The target is the 4-fold beta flower domain-containing protein from Acidobacteriota, possibly just one domain of it.

Target sequence: MERPLYDLNGQAVAYIADDGERTICLWNGLAVAYIDEQLDCYGWNGQCLGWIEGGVLFDDRGQGVGFLRAEYSTRLRSEPGRQAKIVKRAKHPKSPPCPRPARPRGNSHLPLIDFLKAGAIDRA

Starting nanobody, numbered sequentially along the chain: QVQLQESGGGLVQPGGSLTLSCAASGYTSGIDRYGWFRQAPGKENEGVAAITVSVGLLTYADSVKGRFTISRDNAKDTVYLRMNSLKPEDTAIYYCASRITSSRDWTDMDYWGQGTQVTVSS

Structure prediction before any mutation:
């Protein structure tokens, strides 16, 4: 099952692919990031972008940028049709993980789509 | 706040299979992680397997990889541990556990069940 990743306005802009590697694809089908076994979120370019905690995606400042559980919002927007997946390129090697702040620092002003595009190798 | 009840333990021969179930009740809507742990006589409690619900991450102790499978039925608030190719060293009391949030340490848990005995004897 492919899990939608929602921005803070309740719009699904990406999803976790059902490929055994927790690849994050944008709605246009481009792989831009993934979630590793320590729940760190890495870009395809190997950069640590943030982490997952309790179904919330946090940036490296501890600010929430998106969520994976539909029940976290009562105002989810309609999902447009997904485009076909784009052929994946090899991931770059991981950089060291981001330090995690001790507790969440509110919500990010950075849109989720821009946060994820920072992990892309190709033009997103 | 969360109650966990294991079932399905028993006696099985080496090489056999067994499936444990863990029924969750109470405040289950916020749970993000379920896990199975075991404690053999005279040994410390050890993590066996976990599932992080929000991302679908399955985590296993090295000693059980390829033999055990954790799964979850969301509609029934039930978590399973399918154990194949059982060995005498798998003999233990098996506990279900859960956590409202998830952390980097997959063995960090808030709520615990009462346990069910699994005995693997030749």

All structures and binding outcomes here come from computed predictions, not measurements.

The first trial is I31E in the binder's CDR1, where I31 makes a backbone hydrogen bond to the target's R69. Under I31E, predicted affinity holds steady. E31 only grazes R69, but the binder's V53 gains a backbone hydrogen bond to the target's R3, which may compensate. The substitution is not kept.

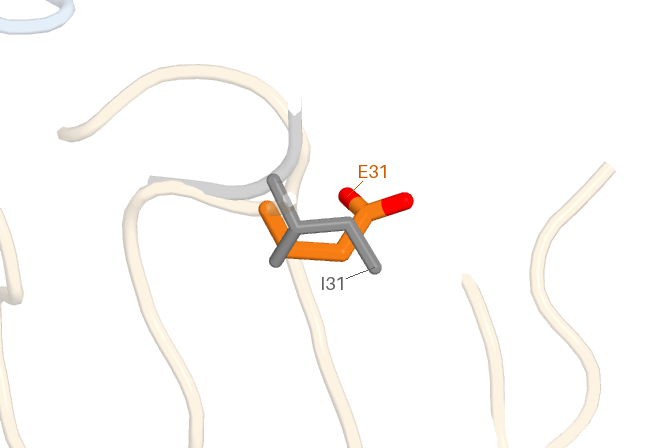
I31E, with no target residue near enough to draw; close-ups show old side chains in gray, new ones in orange and target residues in blue. Here and below, any dashes link polar atoms that lie close in one sampled model; the text counts only contacts that most of the models share.

Next is S54E in CDR2, where the serine lightly touches the target's R3, I52, G55, L68 and R69. Applied to the starting design, it strongly disfavors predicted binding. No reliable pose emerges. Despite the nearby arginines, the site may be too cramped for glutamate.

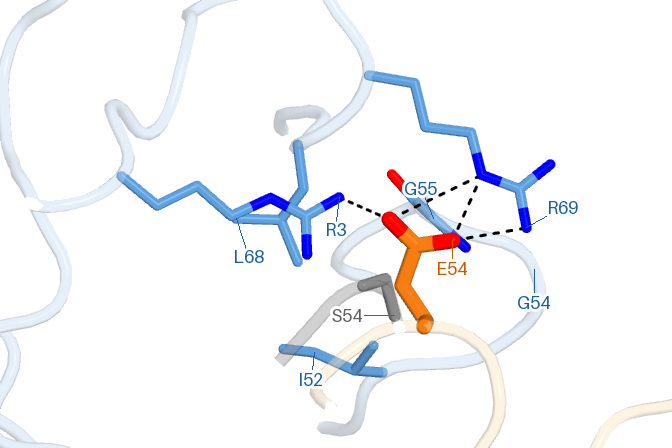
S54E with target R3, I52, G55, L68 and R69.

D32L replaces a CDR1 aspartate that rests on the target's G54 and forms a salt bridge with its R69. Compared with the start, it produces much looser predicted binding. The complex cannot be modelled with confidence, plausibly because leucine offers R69 no opposite charge.

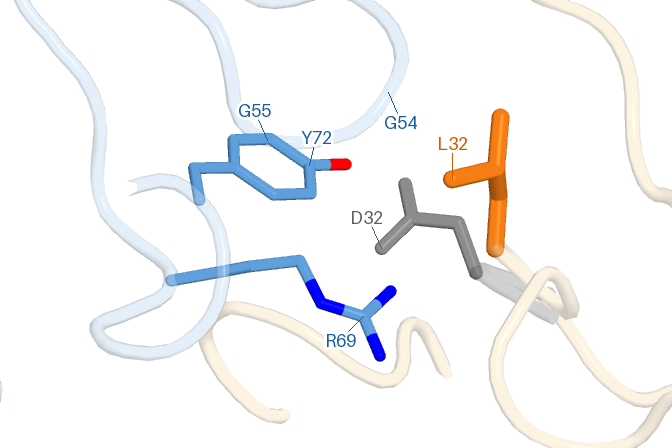
D32L laid onto the earlier pose, with target G54, G55, R69 and Y72.

V55L lengthens a CDR2 side chain lying against the target's I16 and I52. Expected affinity goes down sharply, and the binder's placement is uncertain. Both residues are hydrophobic, so size or shape is the likely problem.

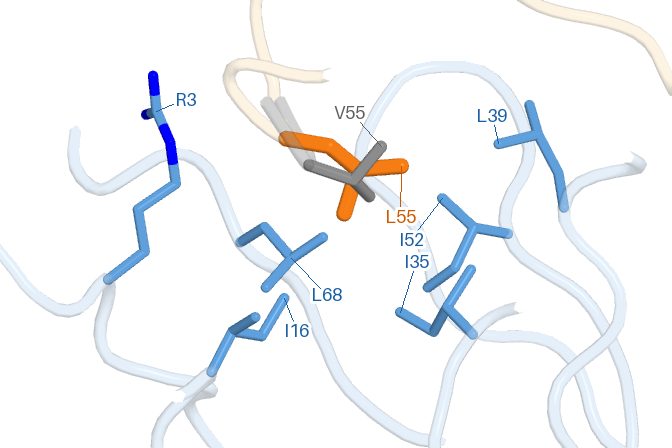
V55L with target I16, I35, L39 and I52.

The following trial combines S54R, L57N, S102R and R104L. Besides S54's light contacts, L57 in CDR2 lies against target R22 and E37. In CDR3, S102 hydrogen-bonds to the backbone of target G54, while R104 meets target Q38 and R100 and forms a salt bridge with D40. The set strongly disfavors predicted binding, leaving no dependable pose. Losing the salt bridge could matter, but no single substitution can be blamed.

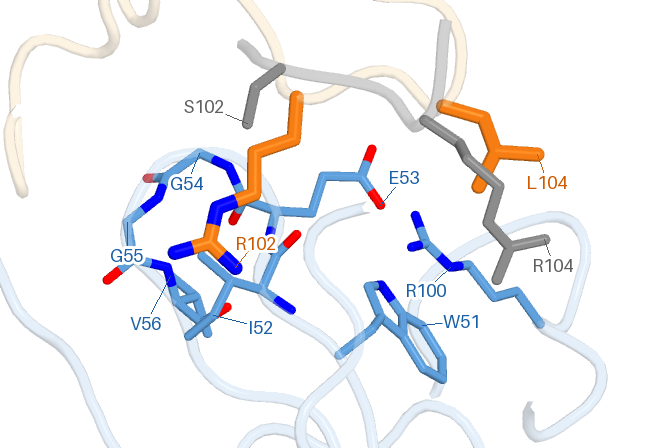
R104L and S102R laid onto the earlier pose, with target W51, E53, G54 and R100.

S54T adds a methyl group to the serine that brushes target R3, L68 and R69. It produces looser modelled binding than the start. T54 makes a backbone hydrogen bond to R3 and packs against target G55 and R69, but the binder's D32 loses its packing on target G54, and its T52 comes off target L39. The extra bulk probably shifts the neighboring loops.

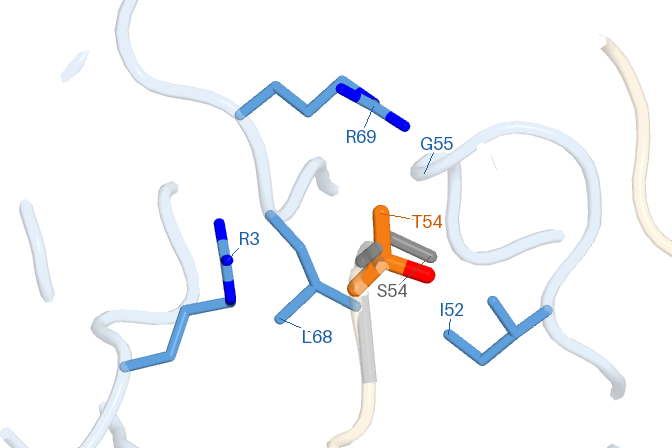
S54T with target R3, G55, L68 and R69.

Now come T52E, G56N and L58K in CDR2, with I100K in CDR3. T52 rests on target L39, G56 skims target R3, and the other two make no lasting contact. Under these substitutions, predicted affinity goes up, and all four carry forward as the best design so far.

E52 still rests on L39, N56 and K58 have no stable contacts, and K100 just reaches target G54. Elsewhere, the binder's S54 settles against target L68 and its R104 against target P97. The benefit may be indirect, through better seating of the loops, and cannot be assigned to one substitution.

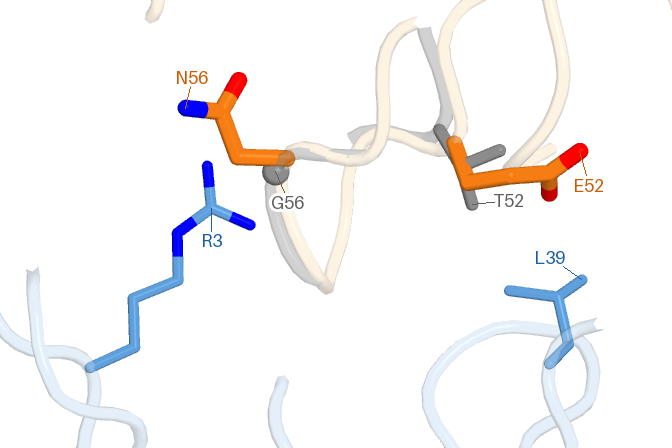
T52E and G56N with target R3 and L39.

L57I rearranges the side chain that lies against target R22 and E37. Applied to the best design so far, it strongly disfavors predicted binding. I57 keeps both contacts, but the binder's V55 loses its packing on R22. Branching next to the backbone may distort the loop, although that one loss hardly explains so large a drop.

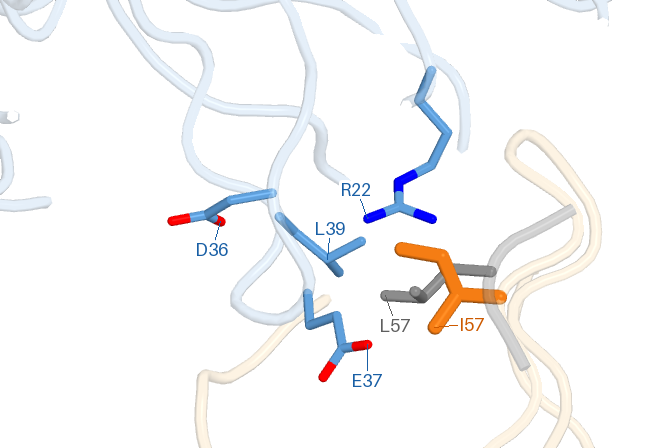
L57I with target R22, D36, E37 and L39.

E52R, S54Y, V55W and R104Y arrive together. On the target, E52 touches L39, S54 engages R3 and L68, and V55 meets R22 and I52. R104 contacts Q38, P97 and R100, pairs with D40 and hydrogen-bonds to the C98 backbone. The combination produces much looser predicted binding, with no trustworthy pose. Crowding in CDR2 and the missing salt bridge are both plausible causes.

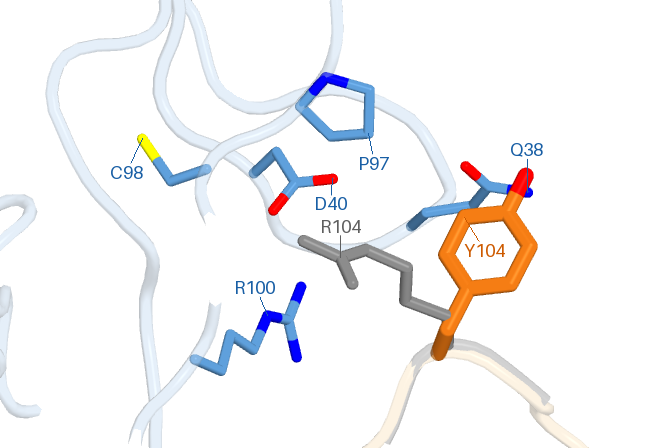
R104Y laid onto the earlier pose, with target Q38, D40, P97, C98 and R100.

Another trial joins G30S, E52V, S54P and L57T. G30 in CDR1 grazes target G54, R69 and Y72, while the other three rest on target L39, L68 and the R22/E37 pair, respectively. Computed affinity goes down steeply, and no pose is convincing. Proline may constrain CDR2, and threonine branches as isoleucine does at 57, but the effects cannot be separated.

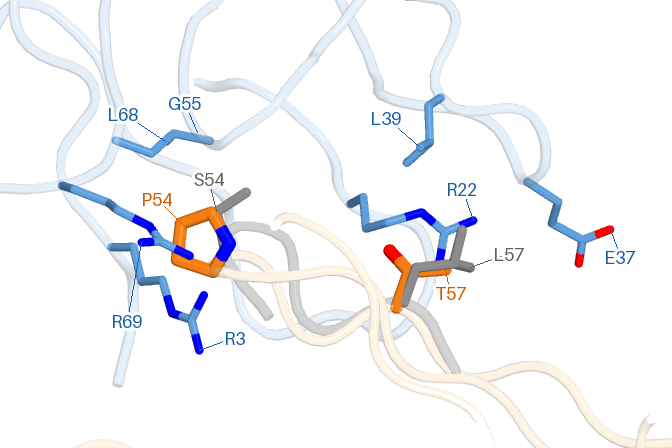
S54P and L57T laid onto the earlier pose, with target R3, R22, E37 and L68.

G30Y, V53Y, L57I and R104K change two residues that lightly touch target R69, along with the leucine on target R22 and the arginine paired with target D40. Together they strongly disfavor predicted binding, and the pose is unresolved. L57I does heavy damage alone, so this says little about the other three.

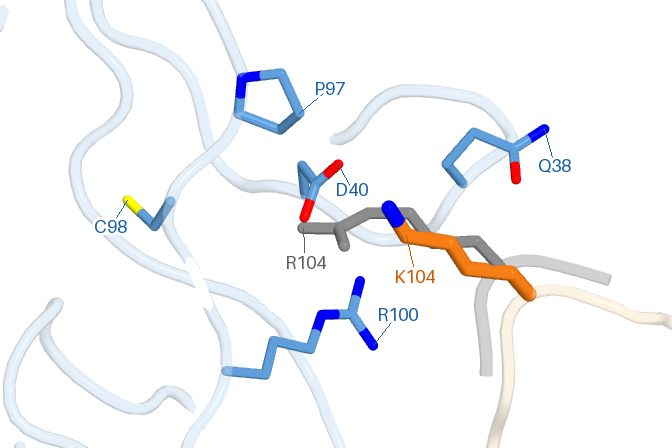
R104K with target Q38, D40, P97, C98 and R100.

V53F enlarges a CDR2 residue that only skims target R3 and R69. Compared with the best design so far, it produces tighter predicted binding and is carried forward. F53 itself still touches both only lightly. The binder's V55 gains packing on target I35, while its framework R72 comes near the like-charged R69. A small shift that buries V55 better may be responsible.

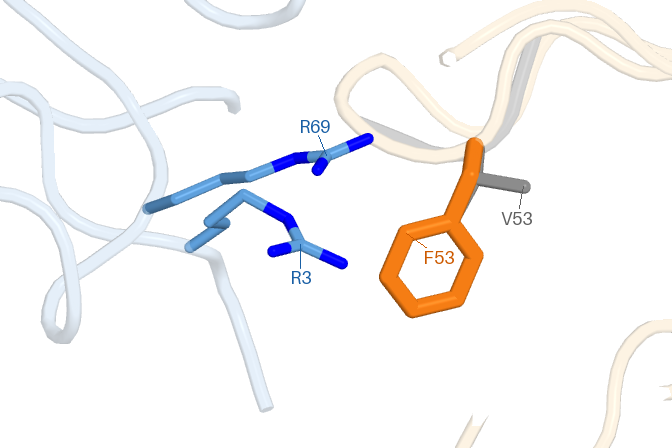
V53F with target R3 and R69.

I31V, L57Y, S102T and S103N span all three CDRs. On the target, I31 bonds to R69 through its backbone, L57 covers R22 and E37, S102 now hydrogen-bonds with I52, E53 and R100, and S103 brushes L39 and R100. Predicted affinity goes down a long way, without a credible pose. Disturbing L57 or S102's hydrogen bonds could explain it, though neither is isolated.

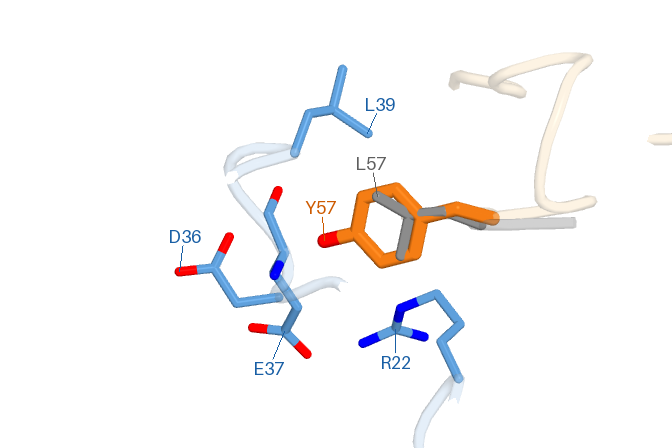
L57Y laid onto the earlier pose, with target R22, D36, E37 and L39.

S54A removes the hydroxyl from a serine that packs against target L68 and makes a backbone hydrogen bond to target R3. It disfavors predicted binding. A54 keeps the hydrogen bond but loses the L68 contact. Since threonine and glutamate also fare worse, the site seems to suit serine's particular size and polarity.

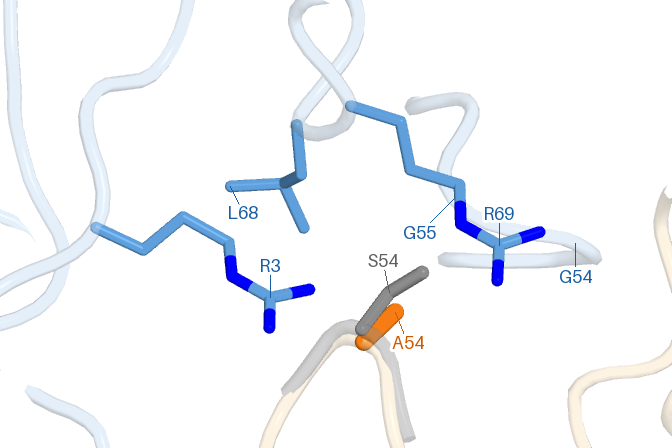
S54A with target R3, G55, L68 and R69.

D32Q puts a neutral amide in place of the aspartate that rests on target G54 and pairs with target R69. It produces much looser modelled binding. Q32 stays on G54, but the salt bridge goes. So do the binder's I31 hydrogen bond to R69, S54 packing on target L68 and V55 packing on target I16. Taken with D32L, this suggests the charge pair helps position both loops.

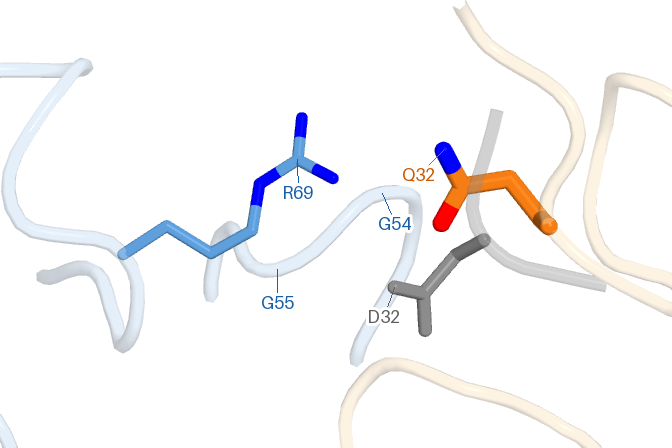
D32Q with target G54, G55 and R69.

R33W changes a CDR1 arginine that just reaches target L39. Under R33W, expected affinity goes down. The binder's W33 and L57 now both pack against L39, and its D32 hydrogen-bonds to the backbone of target G55. However, I31 loses its bond to target R69 and V55 comes off target I52. The ring probably gains its contact by displacing more useful ones.

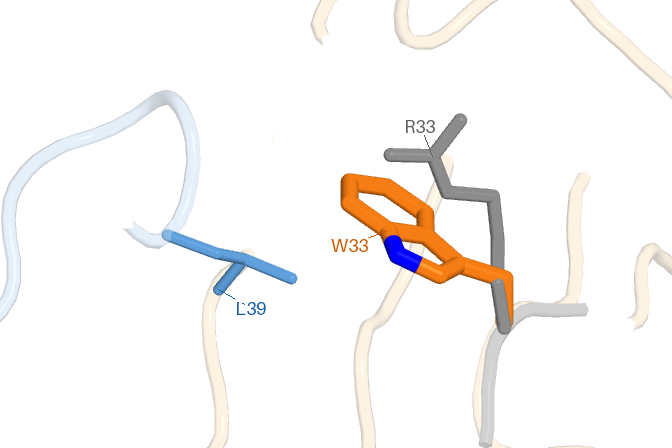
R33W with target L39.

L57F, K100S, S103Y and R104M form the next set. L57 covers target R22 and E37, K100 grazes target E53 and G54, S103 grazes target L39 and R100, and R104 holds the salt bridge to target D40. The set strongly disfavors predicted binding, and no clear pose is found. Methionine cannot replace that charge pair, though any of the four may contribute.

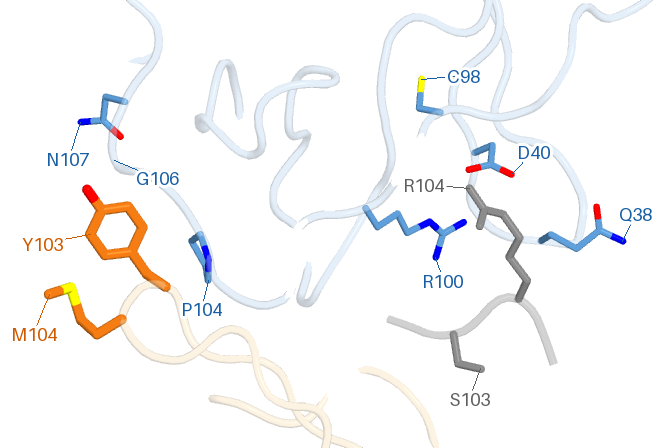
S103Y and R104M laid onto the earlier pose, with target Q38, D40, C98 and R100.

F53W enlarges the ring that lightly touches target R3 and R69. Compared with the best design so far, it produces tighter predicted binding and is kept. W53 packs against both arginines and makes a backbone hydrogen bond to R3, while the binder's framework N74 gains a hydrogen bond to R69. The broad, electron-rich indole likely suits arginine side chains through stacking and cation-pi attraction.

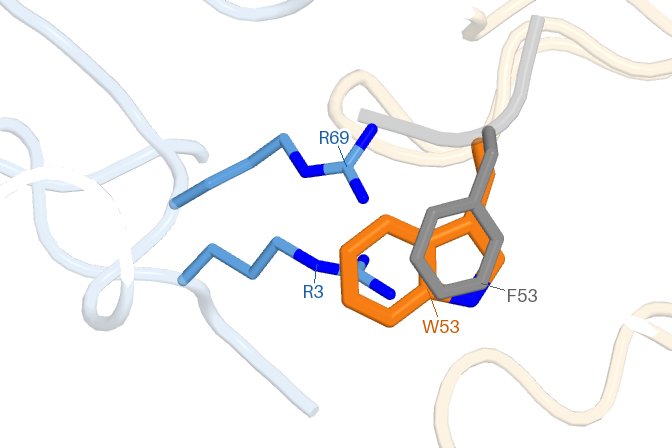
F53W with target R3 and R69.

The best design overall carries T52E, V53W, G56N, L58K and I100K. It is predicted to bind far better than the start, with a confidently modelled interface.

Final sequence: QVQLQESGGGLVQPGGSLTLSCAASGYTSGIDRYGWFRQAPGKENEGVAAIEWSVNLKTYADSVKGRFTISRDNAKDTVYLRMNSLKPEDTAIYYCASRKTSSRDWTDMDYWGQGTQVTVSS

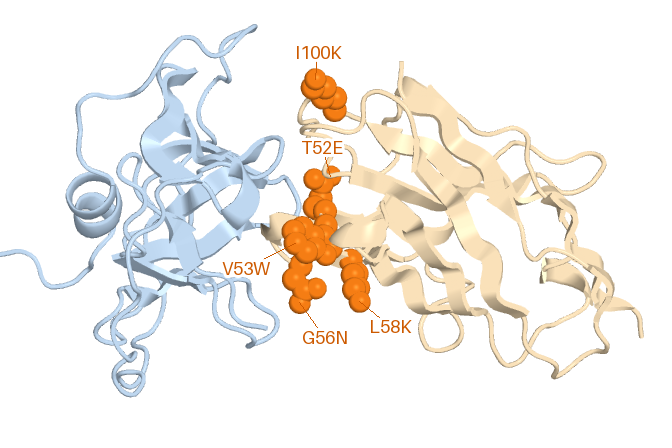
The final complex, with the target in pale blue, the binder in pale orange and side chains that differ from the start as orange spheres.

For this target, the predictions favor a binder that engages R3 and R69, using aspartate at binder position 32 for the salt bridge to R69 and a large aromatic at 53, with tryptophan the best tried. They also favor serine at 54 against target L68, a compact valine at 55 among target I16, I35 and I52, and leucine at 57 across target R22 and E37.

In CDR3, the modelled interface relies on S102 hydrogen-bonding to target E53 and R100, and on R104 pairing with target D40. Both look worth keeping, though neither is changed alone. E52, resting on target L39, is supported only as a group with N56, K58 and K100.

The predictions argue against neutralizing 32, resizing 54, lengthening 55, using isoleucine at 57 or putting tryptophan at 33. On this surface, a new contact is of little use if it unseats the neighboring ones.